# Designing a minibinder for a Povalibacter surface antigen

The target was a surface antigen from Povalibacter.

Target sequence: MNTRVLLSALAMSTVLLSSGASAAGLGFLKNSPLYYFTQADMKLMNEAARAVLDAPEPHGQREWKNPKTGYSGKVESLGNFRSADGETCRKLKLWNQAKGIESESVFPVCKTEKGDWQLASGKELTKV

Starting binder: MKSVEEQLLSIYEAFVFQYGLKVKKKAEKVDKILKKAYSEAKDDFTEEESEETLKELEEVLKQ

Co-folded model of the target and the binder:
């Protein structure tokens, strides 16, 4: 009976990873592409949003791209709504990317008496 | 279902949309408000907690 036993010694190195006690900086917000946006990127995004919001189509959309940064996004209206105060409102869906980081947000905007669109987060809205 | 982190990032992005570079100029205050809300929300982000967070952000960014 010729049984050969191969003994292999595996050295396991225990690596102690200290979770960064000071990892609380701005790392949370760095998961948003908008964290990286310049003024020019935000202007392009807001111009696309204004075009969608001012259009009569309740579900319009528009893409934008900044060739200098490579950042881009898409703005979409998710229909018409009315606030309890009778304001005309829409929900915006924003998709954005920067540095391969993507996000998607939905938030309401309502038209002011001056005709501007302003953030209306927290308002109760009824679909029209 | 959106996580608490995803909901807070959506709030951040809504405020960047509304206030632009002002959010970045006040990044430490904005970050502090959002991280406080994250730590206090536990497993769910209630409507009441959301309204408090929105008010705090508005107060910082309105000026």

All structures and binding effects here were predicted, and experiments might show otherwise.

## The contacts of binder helices 1 and 2

Round 1 introduced p.Glu13Lys/p.Leu21Tyr. Glu13, on helix 1, had hydrogen-bonded to target Ser32, Ser103 and Ser105, while Leu21, on helix 2, had touched target Gln39 and Met42. With these edits, predicted binding suffered, leaving the starting design as the running best. The binder shifted, Tyr21 reached target Thr38, and Lys13 lost the Ser32 bond. The serines' hydroxyl groups may suit a carboxylate better than an amine.

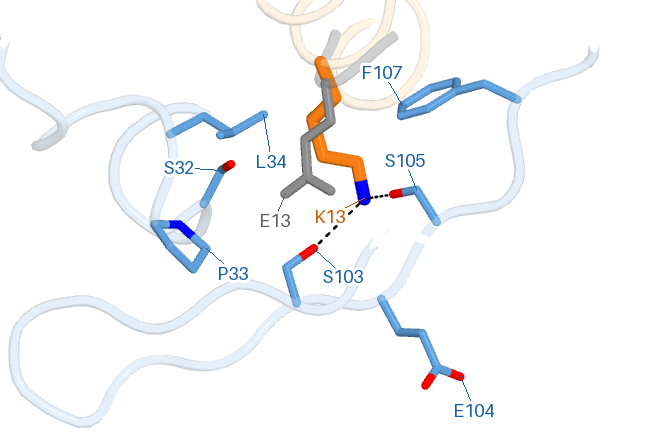
The p.Glu13Lys edit, old side chain gray and new orange, with target Ser32, Ser103 and Ser105 in blue. Dashes in these pictures mark polar contacts in a single prediction; the text counts only contacts that most of the models share.

Round 2 tried p.Tyr12Trp/p.Leu34Phe. Tyr12 had lain against target Leu29, Ser32 and Tyr35, and binder Leu34 against the same leucine. Swapped into the running best, the pair greatly impaired predicted binding. Trp12 lost Ser32, while Phe34 added target Phe28. These modest changes hardly explained the drop, although the larger rings may have crowded the site.

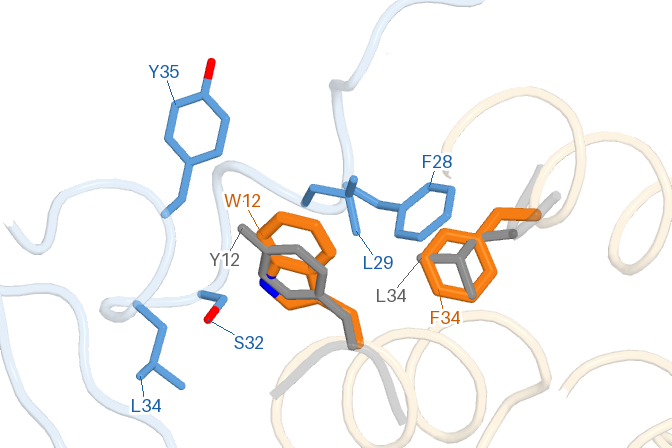
The p.Tyr12Trp/p.Leu34Phe edits beside target Phe28, Leu29 and Tyr35.

Round 3 made p.Phe15Arg/p.Leu34Met, replacing residues that had touched target Leu119 and Leu29, respectively. Carrying both, the binder was predicted to bind far less well than the running best. It could not be placed reliably, so its contacts were unknown. A charge beside nonpolar Leu119 was one plausible cost.

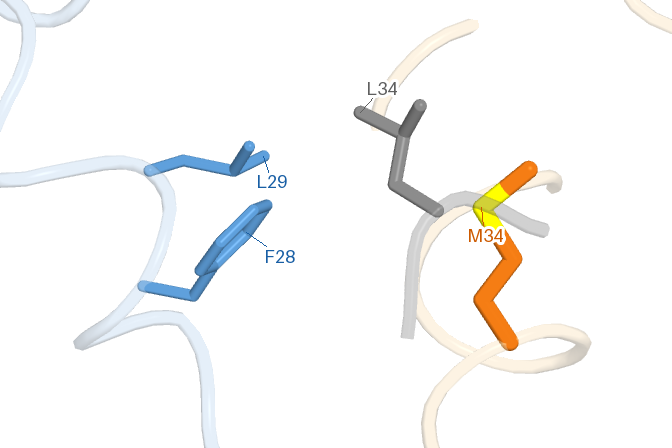
The p.Leu34Met edit, overlaid on the earlier pose, near target Phe28 and Leu29.

Round 4 combined p.Leu9Phe/p.Leu21Phe/p.Lys24Leu/p.Lys35Met. Leu9 had touched target Phe28 and Leu29, and Leu21 target Gln39 and Met42. Lys24 had hydrogen-bonded to the target backbone at Leu34, Tyr35 and Phe37, whereas Lys35 had only grazed the surface. Under these edits, modelled binding suffered. All four new side chains made contact, including Leu24 with target Tyr35 and Met42, but this packing perhaps could not replace the lost backbone bonds.

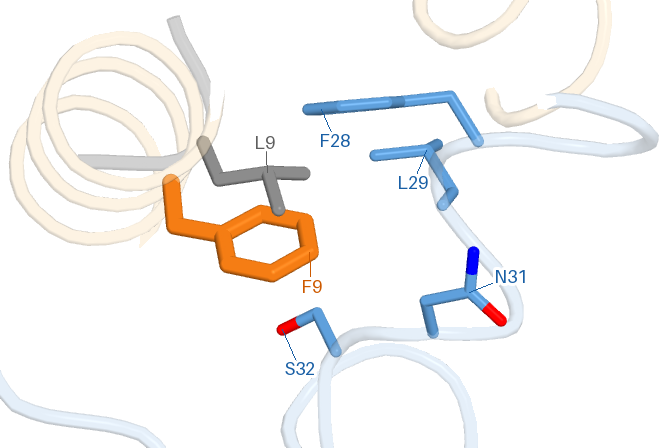
The p.Leu9Phe edit near target Phe28, Asn31 and Ser32.

## The hydrophobic pocket and neighboring strands

Round 5 brought p.Val16Tyr/p.Phe17Met/p.Gly20Met/p.Lys24Val. Phe17 had occupied a target pocket formed by Met45, Asn46, Ala49, Leu92, Phe107 and Val109. Val16 and, faintly, Gly20 had touched target Met42, and Lys24 had made its backbone bonds. Placed in the running best, the edits severely impaired predicted binding. No dependable complex emerged, so the loss of the pocket's aromatic occupant was only one possible cause.

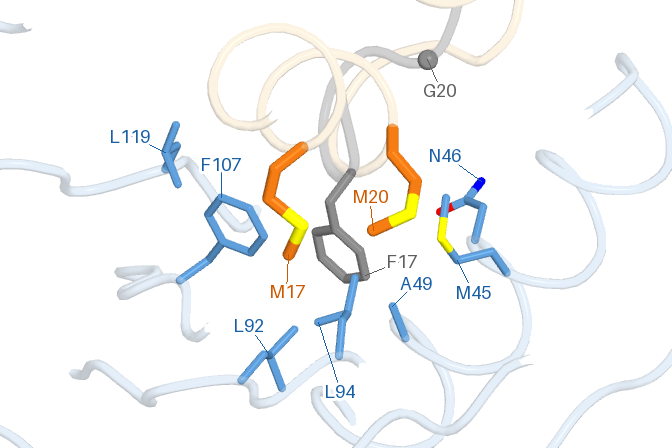
The p.Phe17Met/p.Gly20Met edits with target Met45, Leu92 and Phe107.

Round 6 tested p.Glu5Asp/p.Glu13Asn/p.Phe17Ile/p.Tyr38Phe. Glu5 and Tyr38 had rested on target Phe28, Glu13 had bonded the serines, and Phe17 had filled the pocket. This variant fell far below the running best in computed binding. In a shifted pose, Asp5 and Phe38 scarcely reached the target, Asn13 bonded only target Ser32, and Ile17 met target Leu94, Phe107 and Leu119. Several anchors had probably weakened together.

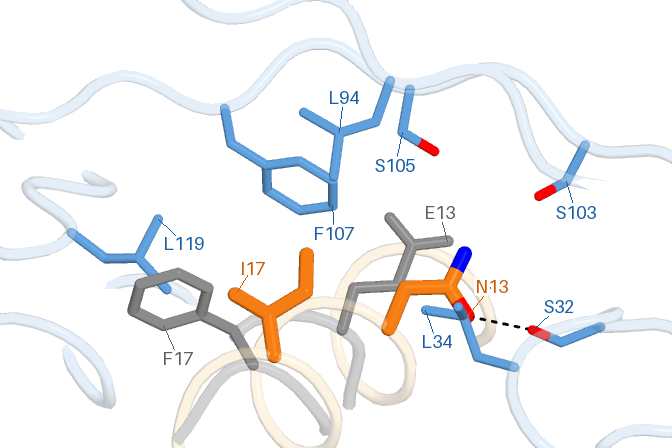
The p.Phe17Ile/p.Glu13Asn edits near target Ser32, Leu94 and Phe107, with the old binder overlaid on the new pose.

Round 7 applied p.Glu5His/p.Ala14Lys/p.Gln18Leu/p.Leu54Val. Glu5 had hydrogen-bonded to target Asn31, and Gln18 to the backbone of target Leu119. Ala14 had touched target Phe107 and Leu119, and Leu54, on helix 3, target Ser121. Here predicted binding suffered greatly. Both hydrogen bonds vanished, Lys14 lost Phe107, and Val54 made no lasting contact. Leucine's side chain cannot hydrogen-bond, which likely contributed.

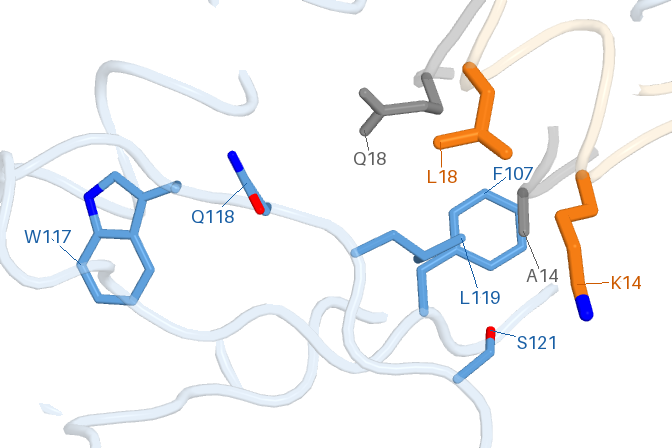
The p.Ala14Lys/p.Gln18Leu edits beside target Phe107 and Leu119.

Round 8 used p.Gln18Leu/p.Leu54Phe, again replacing the partners of target Leu119 and Ser121. Introduced into the running best, they sharply weakened modelled binding. The binder moved, Phe54 met target Leu7, and Leu18 touched Leu119 without bonding to it. This again suggested a role for glutamine's amide, though neither edit was tested alone.

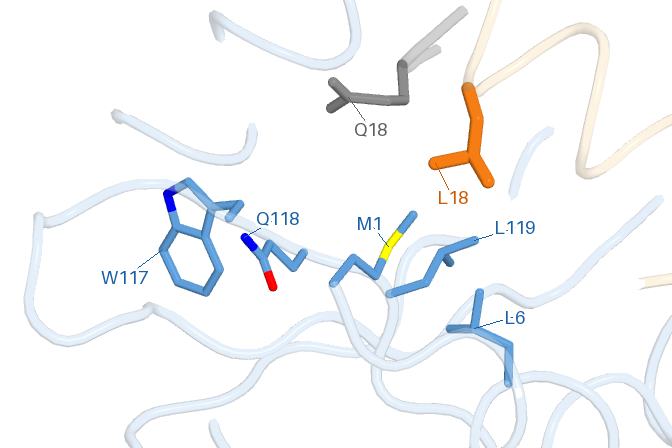
The p.Gln18Leu edit near target Trp117, Gln118 and Leu119.

Round 9 examined p.Leu8Ile/p.Ala14Phe. Leu8 had contacted target Phe28, and Ala14 target Phe107 and Leu119. With both edits, the binder was expected to bind much more weakly than the running best. Ile8 kept its partner and Phe14 added target Ser121, but the pose shifted and Gln18 lost its backbone bond. The bulky ring may have wedged helix 1 out of position.

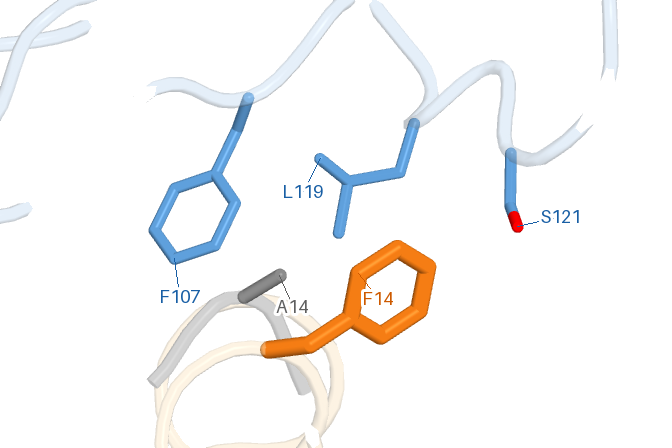
The p.Ala14Phe edit with target Phe107, Leu119 and Ser121.

## Helix 2 and the interface rim

Round 10 introduced p.Leu21Met/p.Lys35Gln. Leu21 had lain against target Gln39 and Met42, and Lys35 had brushed target Gly25, Leu26 and Phe28. With this pair, predicted binding improved, and the variant became the running best. Met21 kept the same partners and Gln35 merely skimmed Gly25. The contacts did not explain the gain, though flexible methionine may have fitted more comfortably.

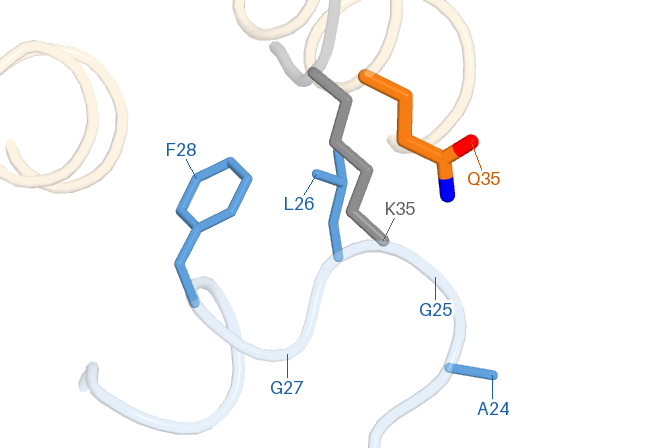
The p.Lys35Gln edit near target Gly25, Leu26 and Phe28.

Round 11 tried p.Ser10Glu/p.Lys24His. Ser10 had hardly reached target Glu104 and Ser105, while Lys24 by then bonded the backbone of target Tyr35 and touched target Met42. Swapped into the running best, the edits boosted predicted binding and were carried forward. Glu10 lay against target Ser105 and Val106, hydrogen-bonding to the latter's backbone. His24 retained Met42 and bonded the backbone of target Leu34. Adding one backbone anchor while preserving another probably helped.

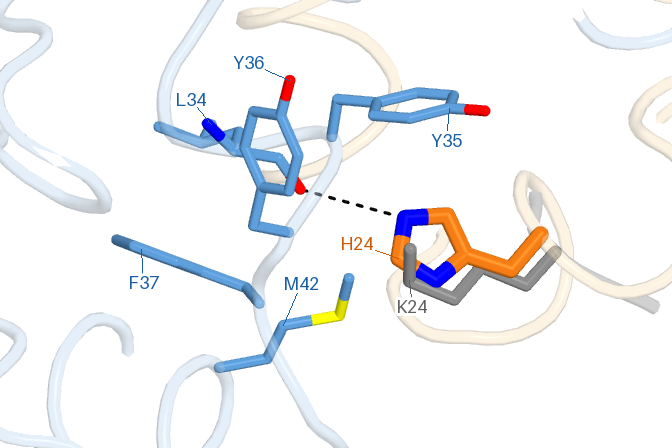
The p.Lys24His edit beside target Leu34, Tyr35 and Met42.

## The binding face of helix 1

Round 12 made p.Glu10His/p.Glu13Met/p.Ala14Glu/p.Glu28Lys. Glu10 had bonded target Val106 and Glu13 the serines; Ala14 had touched target Phe107 and Leu119, and Glu28 had lacked a stable partner. Carrying these edits, the binder fell far behind the running best in modelled binding. It shifted, and although Glu14 bonded target Ser121, the hydrogen bonds from positions 5, 10 and 13 disappeared, probably outweighing that gain.

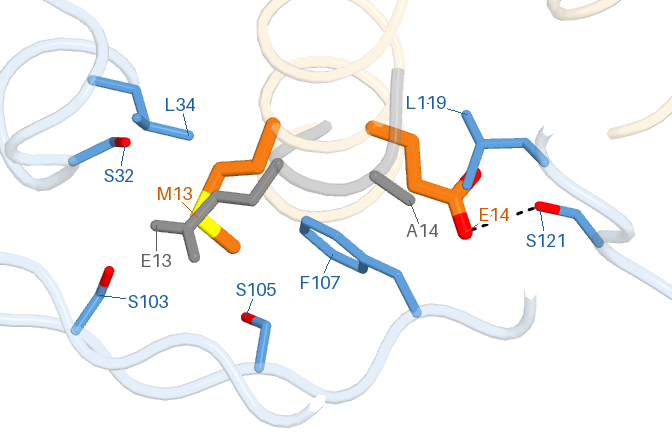
The p.Glu13Met/p.Ala14Glu edits with target Ser32, Ser105, Phe107 and Ser121.

Round 13 combined p.Leu8Ile/p.Gln18Met/p.Met21Leu/p.Asp31Asn. The old residues' target partners had included Phe28, Leu119, Met42 and Leu26, respectively. With this set, computed binding suffered heavily. Ile8 and the new Asn31 kept their contacts, but the binder moved, Leu21 loosened, and Met18 touched target Gln118 and Leu119 without a hydrogen bond. Binder Glu5 and His24 also lost bonds, suggesting widespread disruption.

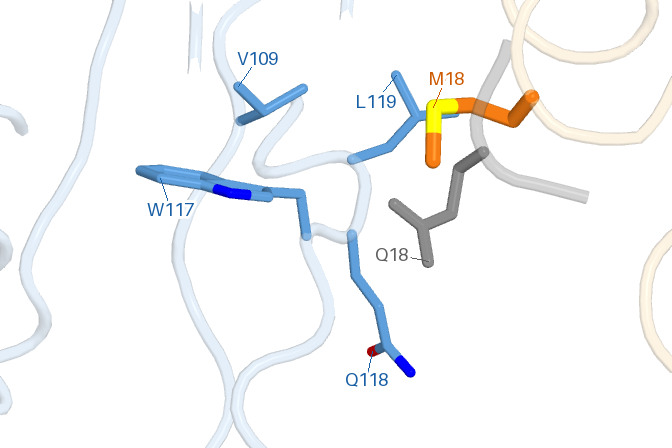
The p.Gln18Met edit beside target Gln118 and Leu119.

Round 14 tested p.Glu13Asp/p.Leu54Ile, altering the partners of the three serines and of target Ser121. Placed in the running best, the edits left predicted binding about the same and were not retained. Asp13 preserved all three hydrogen bonds, and Ile54 still touched Ser121. The carboxylate apparently mattered more than side-chain length.

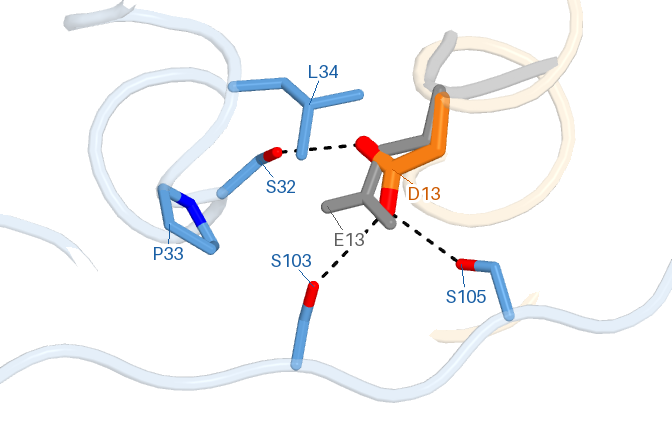
The p.Glu13Asp edit among target Ser32, Ser103 and Ser105.

Round 15 applied p.Gln18Trp/p.Gly20Leu/p.His24Tyr/p.Leu54Gln. Gln18 and His24 had bonded the target backbone, Gly20 had grazed target Met42, and Leu54 had touched target Ser121. So edited, the binder was predicted to bind far more weakly than the running best. Its placement was too uncertain to assign contacts. Bulky rings at two hydrogen-bonding positions, or loss of the flexible loop glycine, might have been responsible.

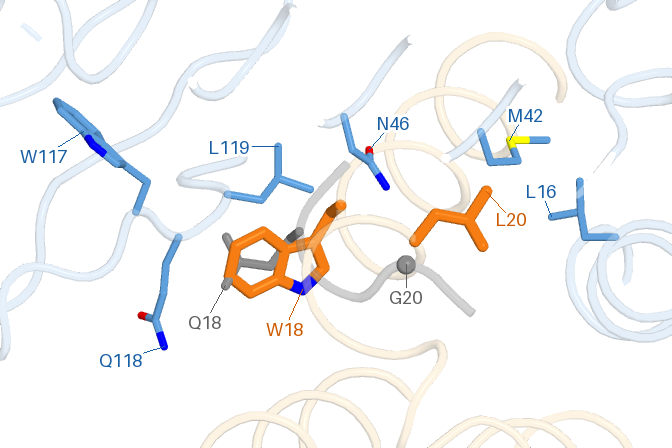
The p.Gln18Trp/p.Gly20Leu edits near target Met42, Trp117 and Leu119.

Round 16 brought p.Leu9Ile/p.Phe17Tyr/p.Asp31Glu/p.Tyr38Leu. Leu9 had touched target Phe28, Leu29 and Asn31, and Phe17 had occupied the pocket. Asp31 had contacted target Leu26, and Tyr38 target Phe28. With these edits, predicted binding improved, and all four were kept. Ile9 and Leu38 rested on Phe28, and Glu31 on Leu29. Tyr17 retained most pocket contacts and added a hydrogen bond to the backbone of target Trp117. Its hydroxyl plausibly helped, although no variant isolated it.

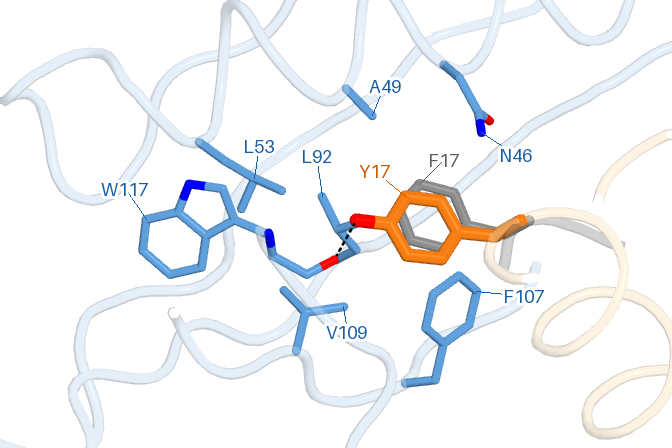
The p.Phe17Tyr edit with target Asn46, Leu92, Phe107 and Trp117.

## The whole interface

The overall best design came from round 16 and was predicted to bind far better than the start. It carried p.Leu9Ile/p.Ser10Glu/p.Phe17Tyr/p.Leu21Met/p.Lys24His/p.Asp31Glu/p.Lys35Gln/p.Tyr38Leu.

Final binder: MKSVEEQLIEIYEAFVYQYGMKVHKKAEKVEKILQKALSEAKDDFTEEESEETLKELEEVLKQ

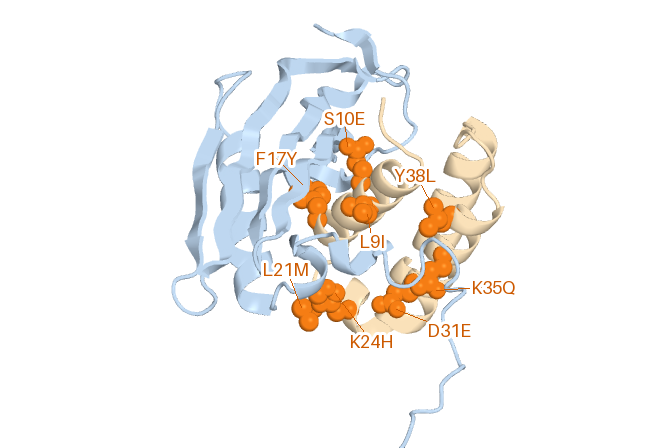
The final complex, target pale blue and binder pale orange, with side chains that differ from the start as orange spheres.

The predictions favored hydrophobic packing secured by hydrogen bonds, largely along helix 1. Binder position 17 suited an aromatic ring in the pocket, with tyrosine also reaching target Trp117. Aliphatic residues at binder positions 8, 9, 34 and 38, together with Tyr12, covered the target's Phe28 and Leu29 patch, while binder Val16 and Met21 met target Met42. The favored polar groups were a carboxylate at 13 for the serines, and Glu10, Gln18 and His24 for the target backbone.

Because edits always came in groups, individual preferences remained inferences. With that caution, the predictions argued against enlarging binder Ala14, replacing Gln18, removing the acid at 13 or the rings at 15 and 17, placing bulkier residues at 12, 20 or 34, and making position 24 purely hydrophobic.